# Matching an Acidic, Aromatic Surface: Replacements in an Antibody Fv

The target surface covered by this binder combined aromatic rings with a cluster of acidic side chains, spread over helices, strands and the loops between them. The target was a Knr4/Smi1-like domain-containing protein from Flavobacteriaceae, and the binder was an antibody Fv. No binding was measured for this account: every structure and every effect described is a prediction.

Target sequence: MKMPNKIVIQNPNPFSQNEITKLENLTGLTFTLELSTFFKNYAGGKPTIDGKDCQIDIIYQDGWKSSNVLVEIASFLSIQDSWQYISYLQEFRDHFEIPDRYVQVEKLIPIIKLMNATVYYATEGMHAGKIYYVDNGDFGILKISNSLDEFFNKLSPK

Starting binder, VH and VL: VH: EVQLQQSGPELVKPGASVKMSCKASGYTFTSYHMHWVKQKPGQGLEWIGFINPYNGKTKYNEKFKGKATLTSDKSSSTAYMELSSLTSKDSAVYYCARPPRGLPPDTYWGQGTTLTVSS VL: DVLMTQTPLSLPVSLGDQASISCRSSQSNPVARPFFTVEWYLQKPGQSPKLLIYKVSNRYSGVPDRFSGSGSGTDFTLKISRVEAEDLGVYYCFQKSPRQSTFGGGTKLEIK

In silico complex, binder last:
Amino acid sequence: MKMPNKIVIQNPNPFSQNEITKLENLTGLTFTLELSTFFKNYAGGKPTIDGKDCQIDIIYQDGWKSSNVLVEIASFLSIQDSWQYISYLQEFRDHFEIPDRYVQVEKLIPIIKLMNATVYYATEGMHAGKIYYVDNGDFGILKISNSLDEFFNKLSPK
Amino acid sequence: EVQLQQSGPELVKPGASVKMSCKASGYTFTSYHMHWVKQKPGQGLEWIGFINPYNGKTKYNEKFKGKATLTSDKSSSTAYMELSSLTSKDSAVYYCARPPRGLPPDTYWGQGTTLTVSS
Amino acid sequence: DVLMTQTPLSLPVSLGDQASISCRSSQSNPVARPFFTVEWYLQKPGQSPKLLIYKVSNRYSGVPDRFSGSGSGTDFTLKISRVEAEDLGVYYCFQKSPRQSTFGGGTKLEIK
């Protein structure tokens, strides 16, 4: 994965290889090269464009209805956040099971904190590499990108 | 247009059971949870629980465990709540509601079903 | 069990006044946790409840900008900058999560 030149990551606190291996062991998952590269270079940081905080245009599709919402990026998750967030998603699996939005929640790794939402990376299975939005206010799990590269190319300044 | 149409008023005797319905239309029934809410006359709202109609799983307010049973029927797009061992304390208006969901969210409430438990 | 303690129980106002309604959660840090949130509802006599605020501070579609929500930690507030006659009724906070949800006791907004 390659971060667009327009994006500057403020104050990263990257994961060590030992921390990545520990997280893999805890979850029983094997991370892709894309995900490992993200954690080793950018985790814990905050993206900016021209000194401004970033936002992303989330395309929400619910059946035949479609809408766009601009959502601010709060930060990339730290290792401490990652420990905490993993168990919450797995605890609520039955809550998130809905037609056309089902995803194996046990294969999702949290990566980015938004305002009132969290972004997850699918590590394995038929959806490996895809990026999911999980809303704090409802049980909506949405695919929002096919890769981290696509996700970062969609960022715009506030 | 989305509608939640609840069954009509019920007058029942103490000790009986009642099953009320909430028929959904205008959306994909299995894609949204259904919540149930109690309101006694002149009193506040109480959350009873919800059902996920896709997988049949439920969560209940502890106060209503053993009192309320939530079910649904995918083929009729209808959610049900059964209340057992009725007492006068169960006399209330009961609402079904599709909770806020989406970006931006939408939410819908039924008109309420009045239950009167009287000897 | 999470409790939502709502104050005041009754809030008499004059039209044009600012009104402030508070809700306190017995469970610490609900805003910081994923999948936990607070909503505000208005119920007018003879009607079903109507959503005003979702995700602590976002106004629902069609809700006037005189309504604002805020919250930090266990404390959440709904404010009405200038009360109008259509704002009268009973307000409820609602803590929502996949595990369990809880309404506050309600606040009746009424004319002095």

Residues are numbered sequentially along each chain, not by an antibody scheme.

In the starting model, VH covered target His95 and the loop after it. VH Phe50 packed against His95, while the VH Asn52 side chain hydrogen-bonded to the backbones of target Asp94 and Glu97. VH Leu103 sat against target Tyr60, Val69 and Tyr133. On the VL side, Phe35 and Pro98 met aromatic residues, Lys55 formed a salt bridge with target Asp135, and Arg99 formed one with target Glu91.

## VH Pro104→Arg + VL Val56→Asp + VL Lys96→Leu

This variant was predicted to impair binding, so the starting design remained the baseline. VH Pro104 had scarcely met the target; Arg104 packed on target Tyr60 and Asp62 and hydrogen-bonded to the Gln61 backbone. VL Asp56 gained a hydrogen bond to target Asn116. VL Leu96, however, lost the lysine's hydrogen bond to the Gly137 backbone, which a nonpolar side chain could not replace. That loss may have contributed, though the whole pose also moved.

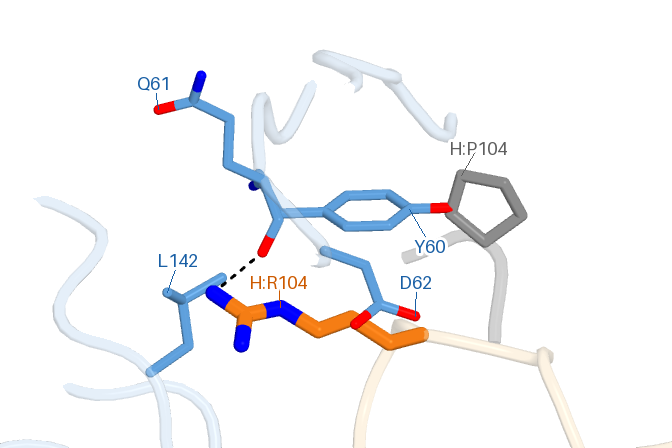
VH Pro104→Arg, with the old side chain gray, the new one orange and target Tyr60, Gln61, Asp62 and Leu142 blue; the old binder is laid onto the new pose. In every panel, a dashed line is a polar contact in that particular model; a bond that most other predictions lack is treated as absent in the text.

## VH Asn52→Tyr + VH Pro100→Arg + VH Pro104→Arg + VL Ala32→Glu

Together these replacements were predicted to improve binding, and all four entered the baseline. VH Tyr52 packed on target His95, Phe96 and Glu97 and hydrogen-bonded to the Ile98 backbone. VH Arg100 formed a salt bridge with target Asp135, where proline had made little contact. VH Arg104 packed on Tyr60, while VL Glu32 stayed at the margin. Added aromatic surface and positive charge probably suited this region, but the four effects were not separated.

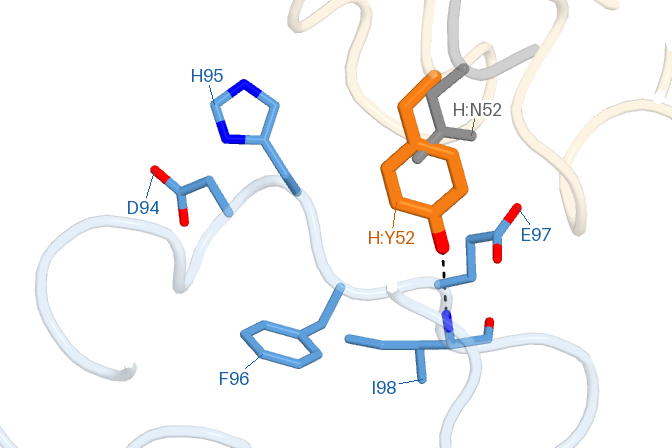
VH Asn52→Tyr beside target Asp94, His95, Phe96, Glu97 and Ile98.

## VH Thr58→Ala + VH Arg101→Gly + VH Arg104→Ser + VL Lys96→Leu

The variant was predicted to impair binding severely, and the baseline stood. VH Arg101 had packed on target Glu97, Pro99 and Gly140 and formed a salt bridge with Glu97; Gly101 retained only a marginal contact with Asp138. VH Ser104 exchanged packing on Tyr60 for a hydrogen bond to Asp62. The backbone hydrogen bond from VH residue 58 to His95 disappeared, while VL Leu96 still packed on Gly137. Removing the whole side chain at VH 101 was a plausible contributor.

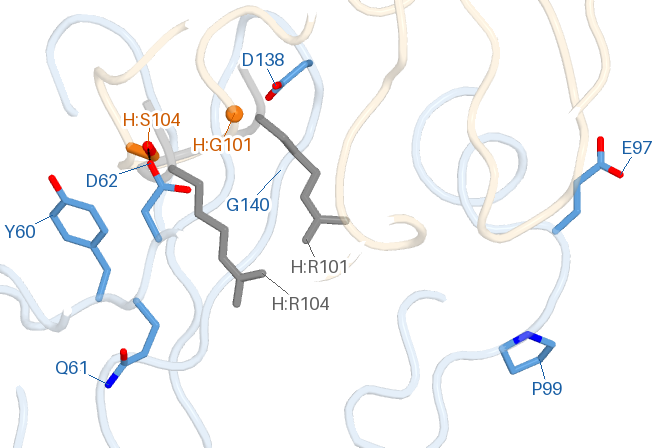
VH Arg101→Gly and Arg104→Ser near target Tyr60, Gln61, Asp62, Glu97, Pro99, Asp138 and Gly140.

## VH His33→Tyr + VH Arg104→Gln + VL Val31→Glu + VL Arg99→Tyr

Binding was again predicted to be strongly impaired, leaving the baseline unchanged. VH Tyr33 kept contact with target His95 but lost those with Glu97 and Phe139. VH Gln104 made only slight contact, and VL Glu31 lost the backbone hydrogen bond to Gln84. VL Tyr99 packed on target Glu91 but could not reproduce arginine's salt bridge. The loss of that charge pairing may help explain the result.

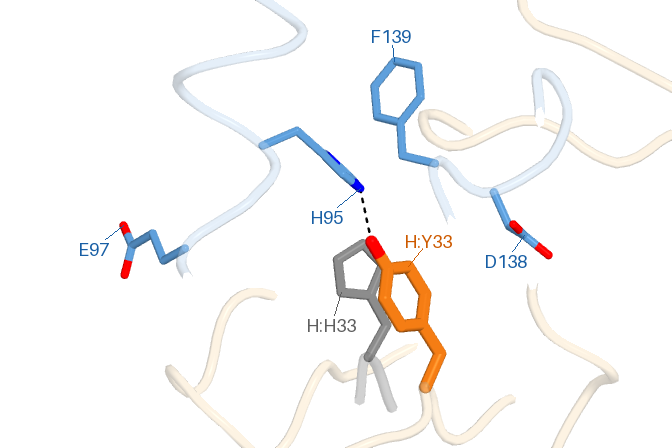
VH His33→Tyr facing target His95, Glu97, Asp138 and Phe139.

## VH Gly102→Met + VH Pro105→Ser + VL Arg99→Asp

This combination was predicted to impair binding by a wide margin and was not adopted. In the baseline, the VH Gly102 backbone hydrogen-bonded to target Asp138, VH Pro105 packed on Tyr60, and VL Arg99 paired with Glu91. The new complex could not be placed reliably, so its contacts remain unknown. One likely problem was VL Asp99, which put a negative charge where a positive one had faced an acid.

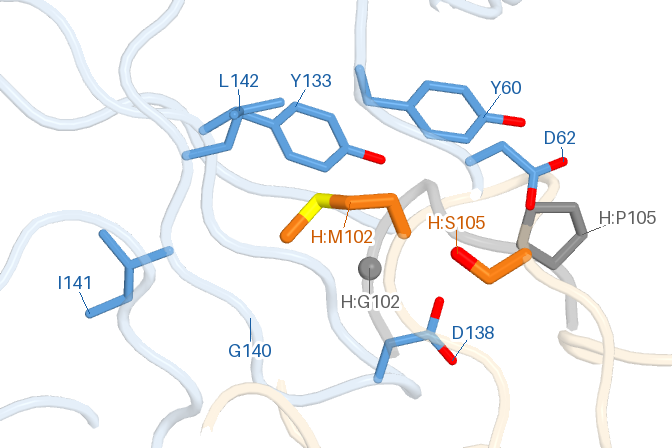
VH Gly102→Met and Pro105→Ser with target Tyr60, Asp62, Tyr133, Asp138, Gly140, Ile141 and Leu142.

## VH Tyr52→Asn + VH Arg101→His + VH Leu103→Tyr + VH Asp106→Tyr

A large impairment of binding was predicted here too, and the baseline was retained. VH Tyr52 had packed on target His95, Phe96 and Glu97, and VH Leu103 on Ile58, Tyr60, Tyr133 and Leu142. VH Asp106 had lain near the like-charged Asp62, so removing its charge was evidently not enough to rescue the variant. Without a dependable model of the new interface, the loss of Tyr52's aromatic surface is only a possible cause.

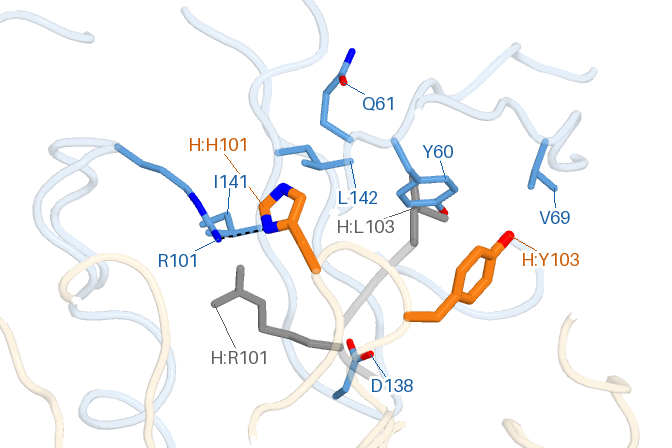
VH Arg101→His and Leu103→Tyr near target Tyr60, Gln61, Val69, Arg101, Asp138, Ile141 and Leu142.

## VH Phe50→Met + VH Tyr52→His + VH Arg101→His + VL Thr37→Tyr

The prediction was a severe impairment of binding; none of these replacements was kept. VH His52 and His101 both hydrogen-bonded to target Glu97, and VL Tyr37 gained a hydrogen bond to Asp135. Yet VH Met50 largely lost Phe50's packing on His95 and Phe139, and His52 no longer packed on His95 or Phe96. Reduced aromatic contact may have outweighed the new polar contacts.

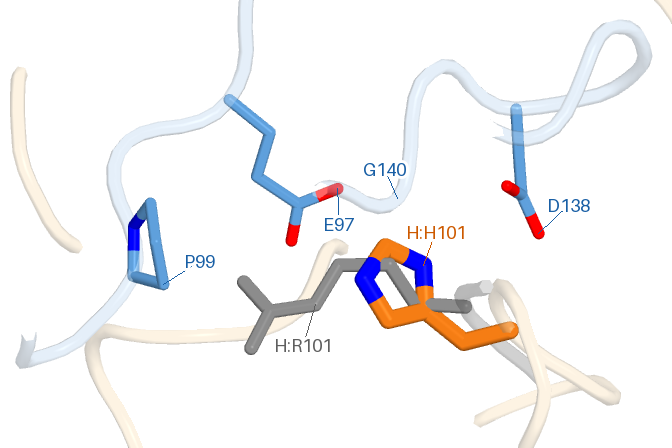
VH Arg101→His among target Glu97, Pro99, Asp138 and Gly140.

## VH His33→Tyr + VH Leu103→Met + VL Phe35→Tyr + VL Ser97→Pro

This variant was predicted to impair binding greatly, so the baseline did not change. VH His33 had contacted target His95, Glu97 and Phe139, VH Leu103 had filled a largely nonpolar site, and VL Phe35 had packed on Gln84, Tyr85 and Tyr88. VL Ser97 had contributed little. The replacement contacts could not be modelled with confidence, and nothing available identifies which change was responsible.

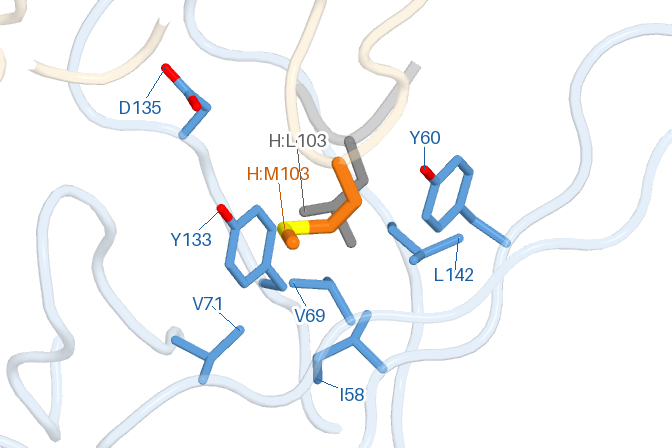
VH Leu103→Met with target Ile58, Tyr60, Val69, Val71, Tyr133, Asp135 and Leu142.

## VH Arg100→Gln + VH Arg101→Phe + VL Pro98→Tyr

Binding was predicted to be impaired, though less drastically than in the preceding variant, and the baseline stayed in place. VH Gln100 lost the salt bridge with target Asp135. VH Phe101 packed on Asp138 and Gly140 but gave up contact with Glu97. VL Tyr98 gained a hydrogen bond to Glu91 while losing packing on Tyr88 and Phe92. Loss of positive charge at VH 100 was a reasonable partial explanation, although the pose shifted as well.

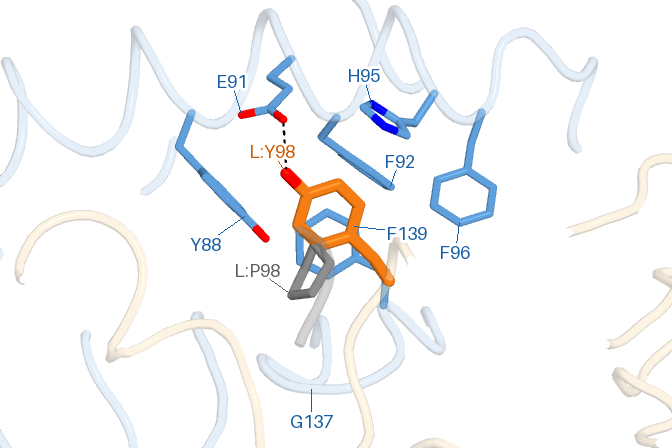
VL Pro98→Tyr alongside target Tyr88, Glu91, Phe92, His95, Phe96, Gly137 and Phe139.

## VH Thr58→Ala + VH Arg101→Gln + VL Arg33→Ile + VL Pro34→Lys

Predicted binding was essentially unchanged, and the baseline was kept. VH Gln101 packed on target Asp138 but lost arginine's salt bridge with Glu97. VL Lys34 gained a hydrogen bond to Gln84, yet lay near the like-charged Lys113. VL residue 33 touched nothing steadily before or after. Gains and losses may have offset one another; the variant did not show arginine to be indispensable at VH 101.

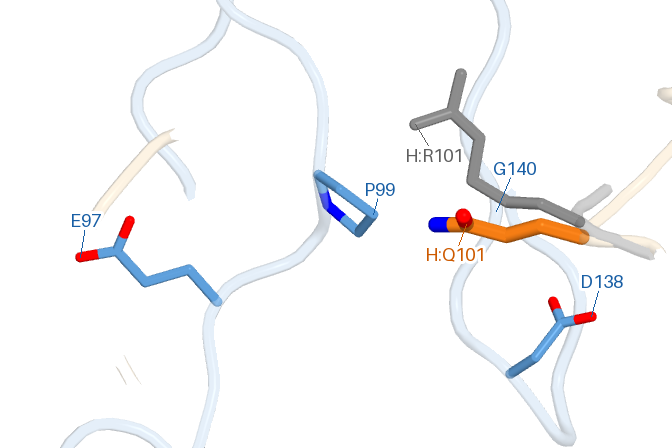
VH Arg101→Gln near target Glu97, Pro99, Asp138 and Gly140.

## VH Thr58→Ala + VH Thr107→Val + VL Val56→Asp

This trio was predicted to improve binding, and all three replacements joined the baseline. VL Asp56 hydrogen-bonded to target Asn116, which Val56 had barely met. VH Ala58 lost a backbone hydrogen bond to His95, and VH residue 107 had no steady contact in either form. Elsewhere, VH Arg100 added a salt bridge with Asp138, and the Arg101 side chain reached the backbones of His95 and Asp138, while VH His33 lost contacts. A polar side chain at VL 56 may have helped, but its separate effect is unknown.

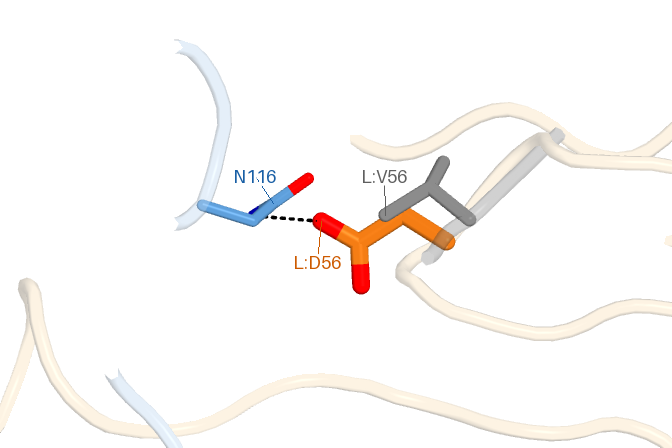
VL Val56→Asp facing target Asn116.

## VH Arg104→Gln + VH Pro105→Lys + VH Asp106→Arg

The variant was predicted to impair binding strongly, and the updated baseline remained. There, VH Arg104 packed on target Asp62 and formed a salt bridge with Glu97. Gln104 instead hydrogen-bonded to the Gln61 backbone. VH Lys105 and Arg106 made only slight contacts despite their positive charge. Losing the Arg104 salt bridge probably mattered, since charge added nearby did not compensate.

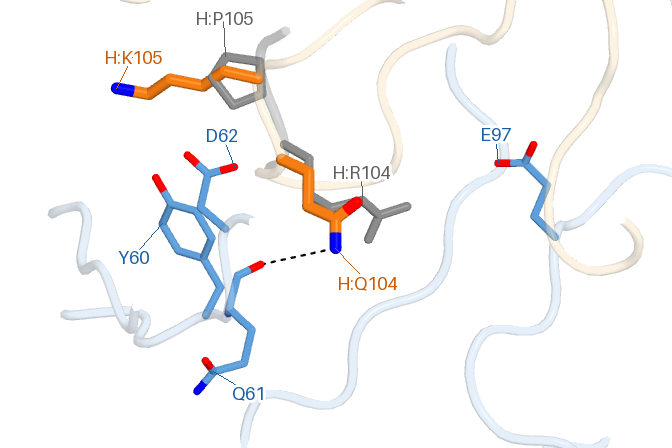
VH Arg104→Gln and Pro105→Lys near target Tyr60, Gln61, Asp62 and Glu97.

## VH Arg101→Gly + VH Leu103→Ile + VL Ser97→Lys + VL Pro98→Leu

Binding was predicted to be greatly impaired, and the baseline held. VH Gly101 lost nearly all of arginine's contacts. VH Ile103 preserved the packing on target Ile58, Tyr60, Val69 and Tyr133, but not the backbone hydrogen bond to Tyr60. VL Lys97 made no steady contact, and Leu98 packed on a partly different set of residues. The missing side chain at VH 101 was a plausible cause, alongside a shifted pose.

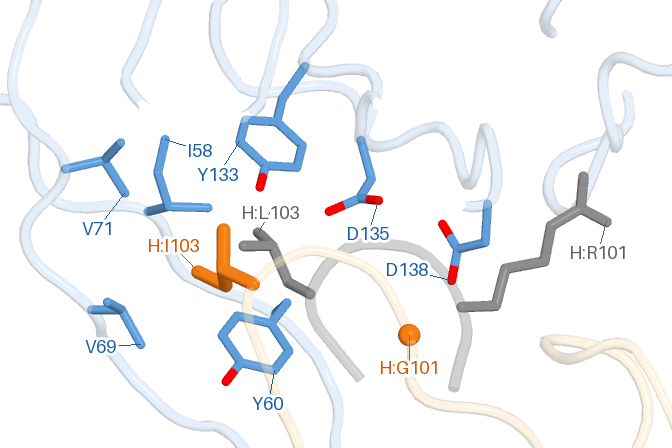
VH Arg101→Gly and Leu103→Ile with target Ile58, Tyr60, Val69, Val71, Tyr133, Asp135 and Asp138.

## VH Arg100→Pro + VL Glu32→Ala + VL Lys96→Asp

These replacements were predicted to impair binding severely and were set aside. VH Pro100 lost salt bridges with target Asp135 and Asp138, and VL Asp96 lost another with Asp138. VL Ala32 gave up glutamate's hydrogen bond and packing at Tyr88. Removing two positive charges opposite acids, and making one of them negative, offers a simple likely explanation.

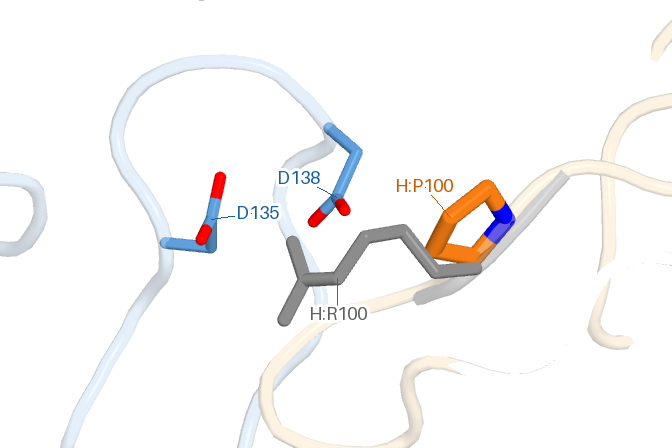
VH Arg100→Pro beside target Asp135 and Asp138.

## VH Tyr52→Arg + VH Leu103→Phe + VL Asp56→Tyr

A strong impairment of binding was predicted, so the baseline persisted. VH Arg52 still packed on target His95 but lost contact with Phe96. VH Phe103 kept leucine's packing and added Leu142, yet lost the backbone hydrogen bond to Tyr60. VL Tyr56 packed on Asn116 in place of aspartate's hydrogen bond. Loss of the aromatic ring at VH 52 may have contributed.

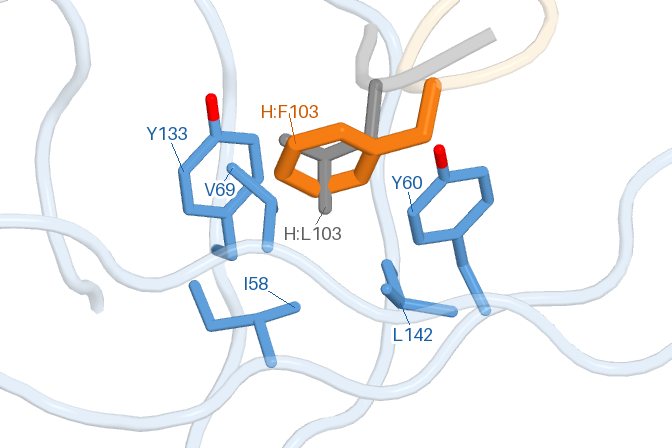
VH Leu103→Phe among target Ile58, Tyr60, Val69, Tyr133 and Leu142.

## VH Asn55→Lys + VH Lys59→Asn + VL Lys55→Thr + VL Pro98→Tyr

This variant, too, was predicted to impair binding by a large margin, and the baseline was left intact. VH Lys55 packed on target Asp94 but lost asparagine's hydrogen bond to its backbone. VH Asn59 barely met His95. VL Thr55 lost the salt bridge with Asp135 and the hydrogen bond to Tyr133, while VL Tyr98 lost contact with Tyr88. The lost charge at VL 55 was a likely contributor.

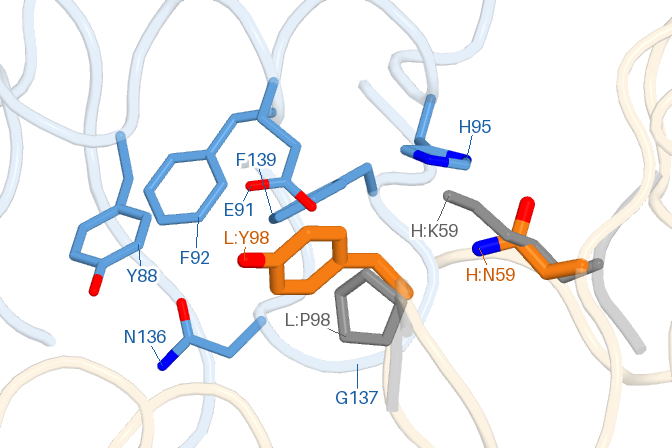
VH Lys59→Asn and VL Pro98→Tyr near target Tyr88, Glu91, Phe92, His95, Asn136, Gly137 and Phe139.

## The best predicted design

The best design was the baseline carrying VH Asn52→Tyr, Thr58→Ala, Pro100→Arg, Pro104→Arg and Thr107→Val, plus VL Ala32→Glu and Val56→Asp. It was predicted to improve binding greatly over the start.

Best design, VH and VL: VH: EVQLQQSGPELVKPGASVKMSCKASGYTFTSYHMHWVKQKPGQGLEWIGFIYPYNGKAKYNEKFKGKATLTSDKSSSTAYMELSSLTSKDSAVYYCARPRRGLRPDVYWGQGTTLTVSS VL: DVLMTQTPLSLPVSLGDQASISCRSSQSNPVERPFFTVEWYLQKPGQSPKLLIYKDSNRYSGVPDRFSGSGSGTDFTLKISRVEAEDLGVYYCFQKSPRQSTFGGGTKLEIK

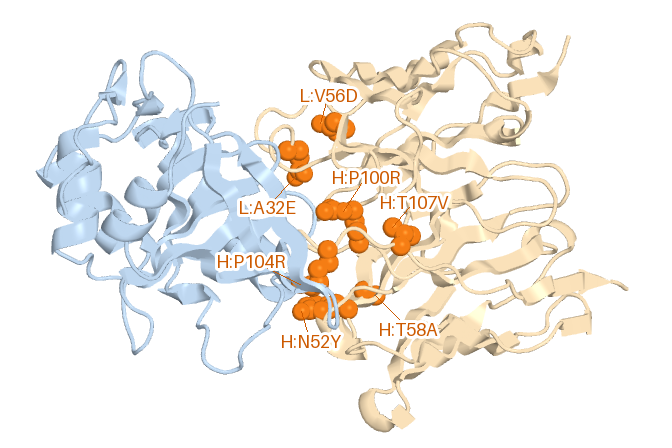
The whole final complex, with the target pale blue, the binder pale orange and side chains that differ from the start shown as orange spheres.

## What this target wants from a binder

The predictions favor positive side chains opposite the target's acids: arginine at VH 100 near Asp135 and Asp138, arginine at VH 104 near Asp62 and Glu97, and arginine at VL 99 near Glu91. Lysine at VL 55 and VL 96 fits the same pattern. Arginine at VH 101 made useful contacts, but the glutamine variant held level, so its charge may be replaceable; glycine appeared only in strongly impaired variants.

They also favor tyrosine at VH 52 against His95 and Phe96, and leucine at VH 103 in its mostly nonpolar site. Tyrosine, methionine, isoleucine and phenylalanine at VH 103 all fared poorly, though always with other replacements. Proline at VL 98 likewise outlasted tyrosine and leucine. Aspartate at VL 56 suited Asn116 in the best design, despite appearing in an earlier impaired variant. VH 58 tolerated alanine in some combinations.

The safest course is to avoid removing positive charge near these acids, placing negative charge at VL 96 or VL 99, or trading away the ring at VH 52. Because replacements were always tested in groups, these remain preferences supported by prediction, not proven effects of single residues.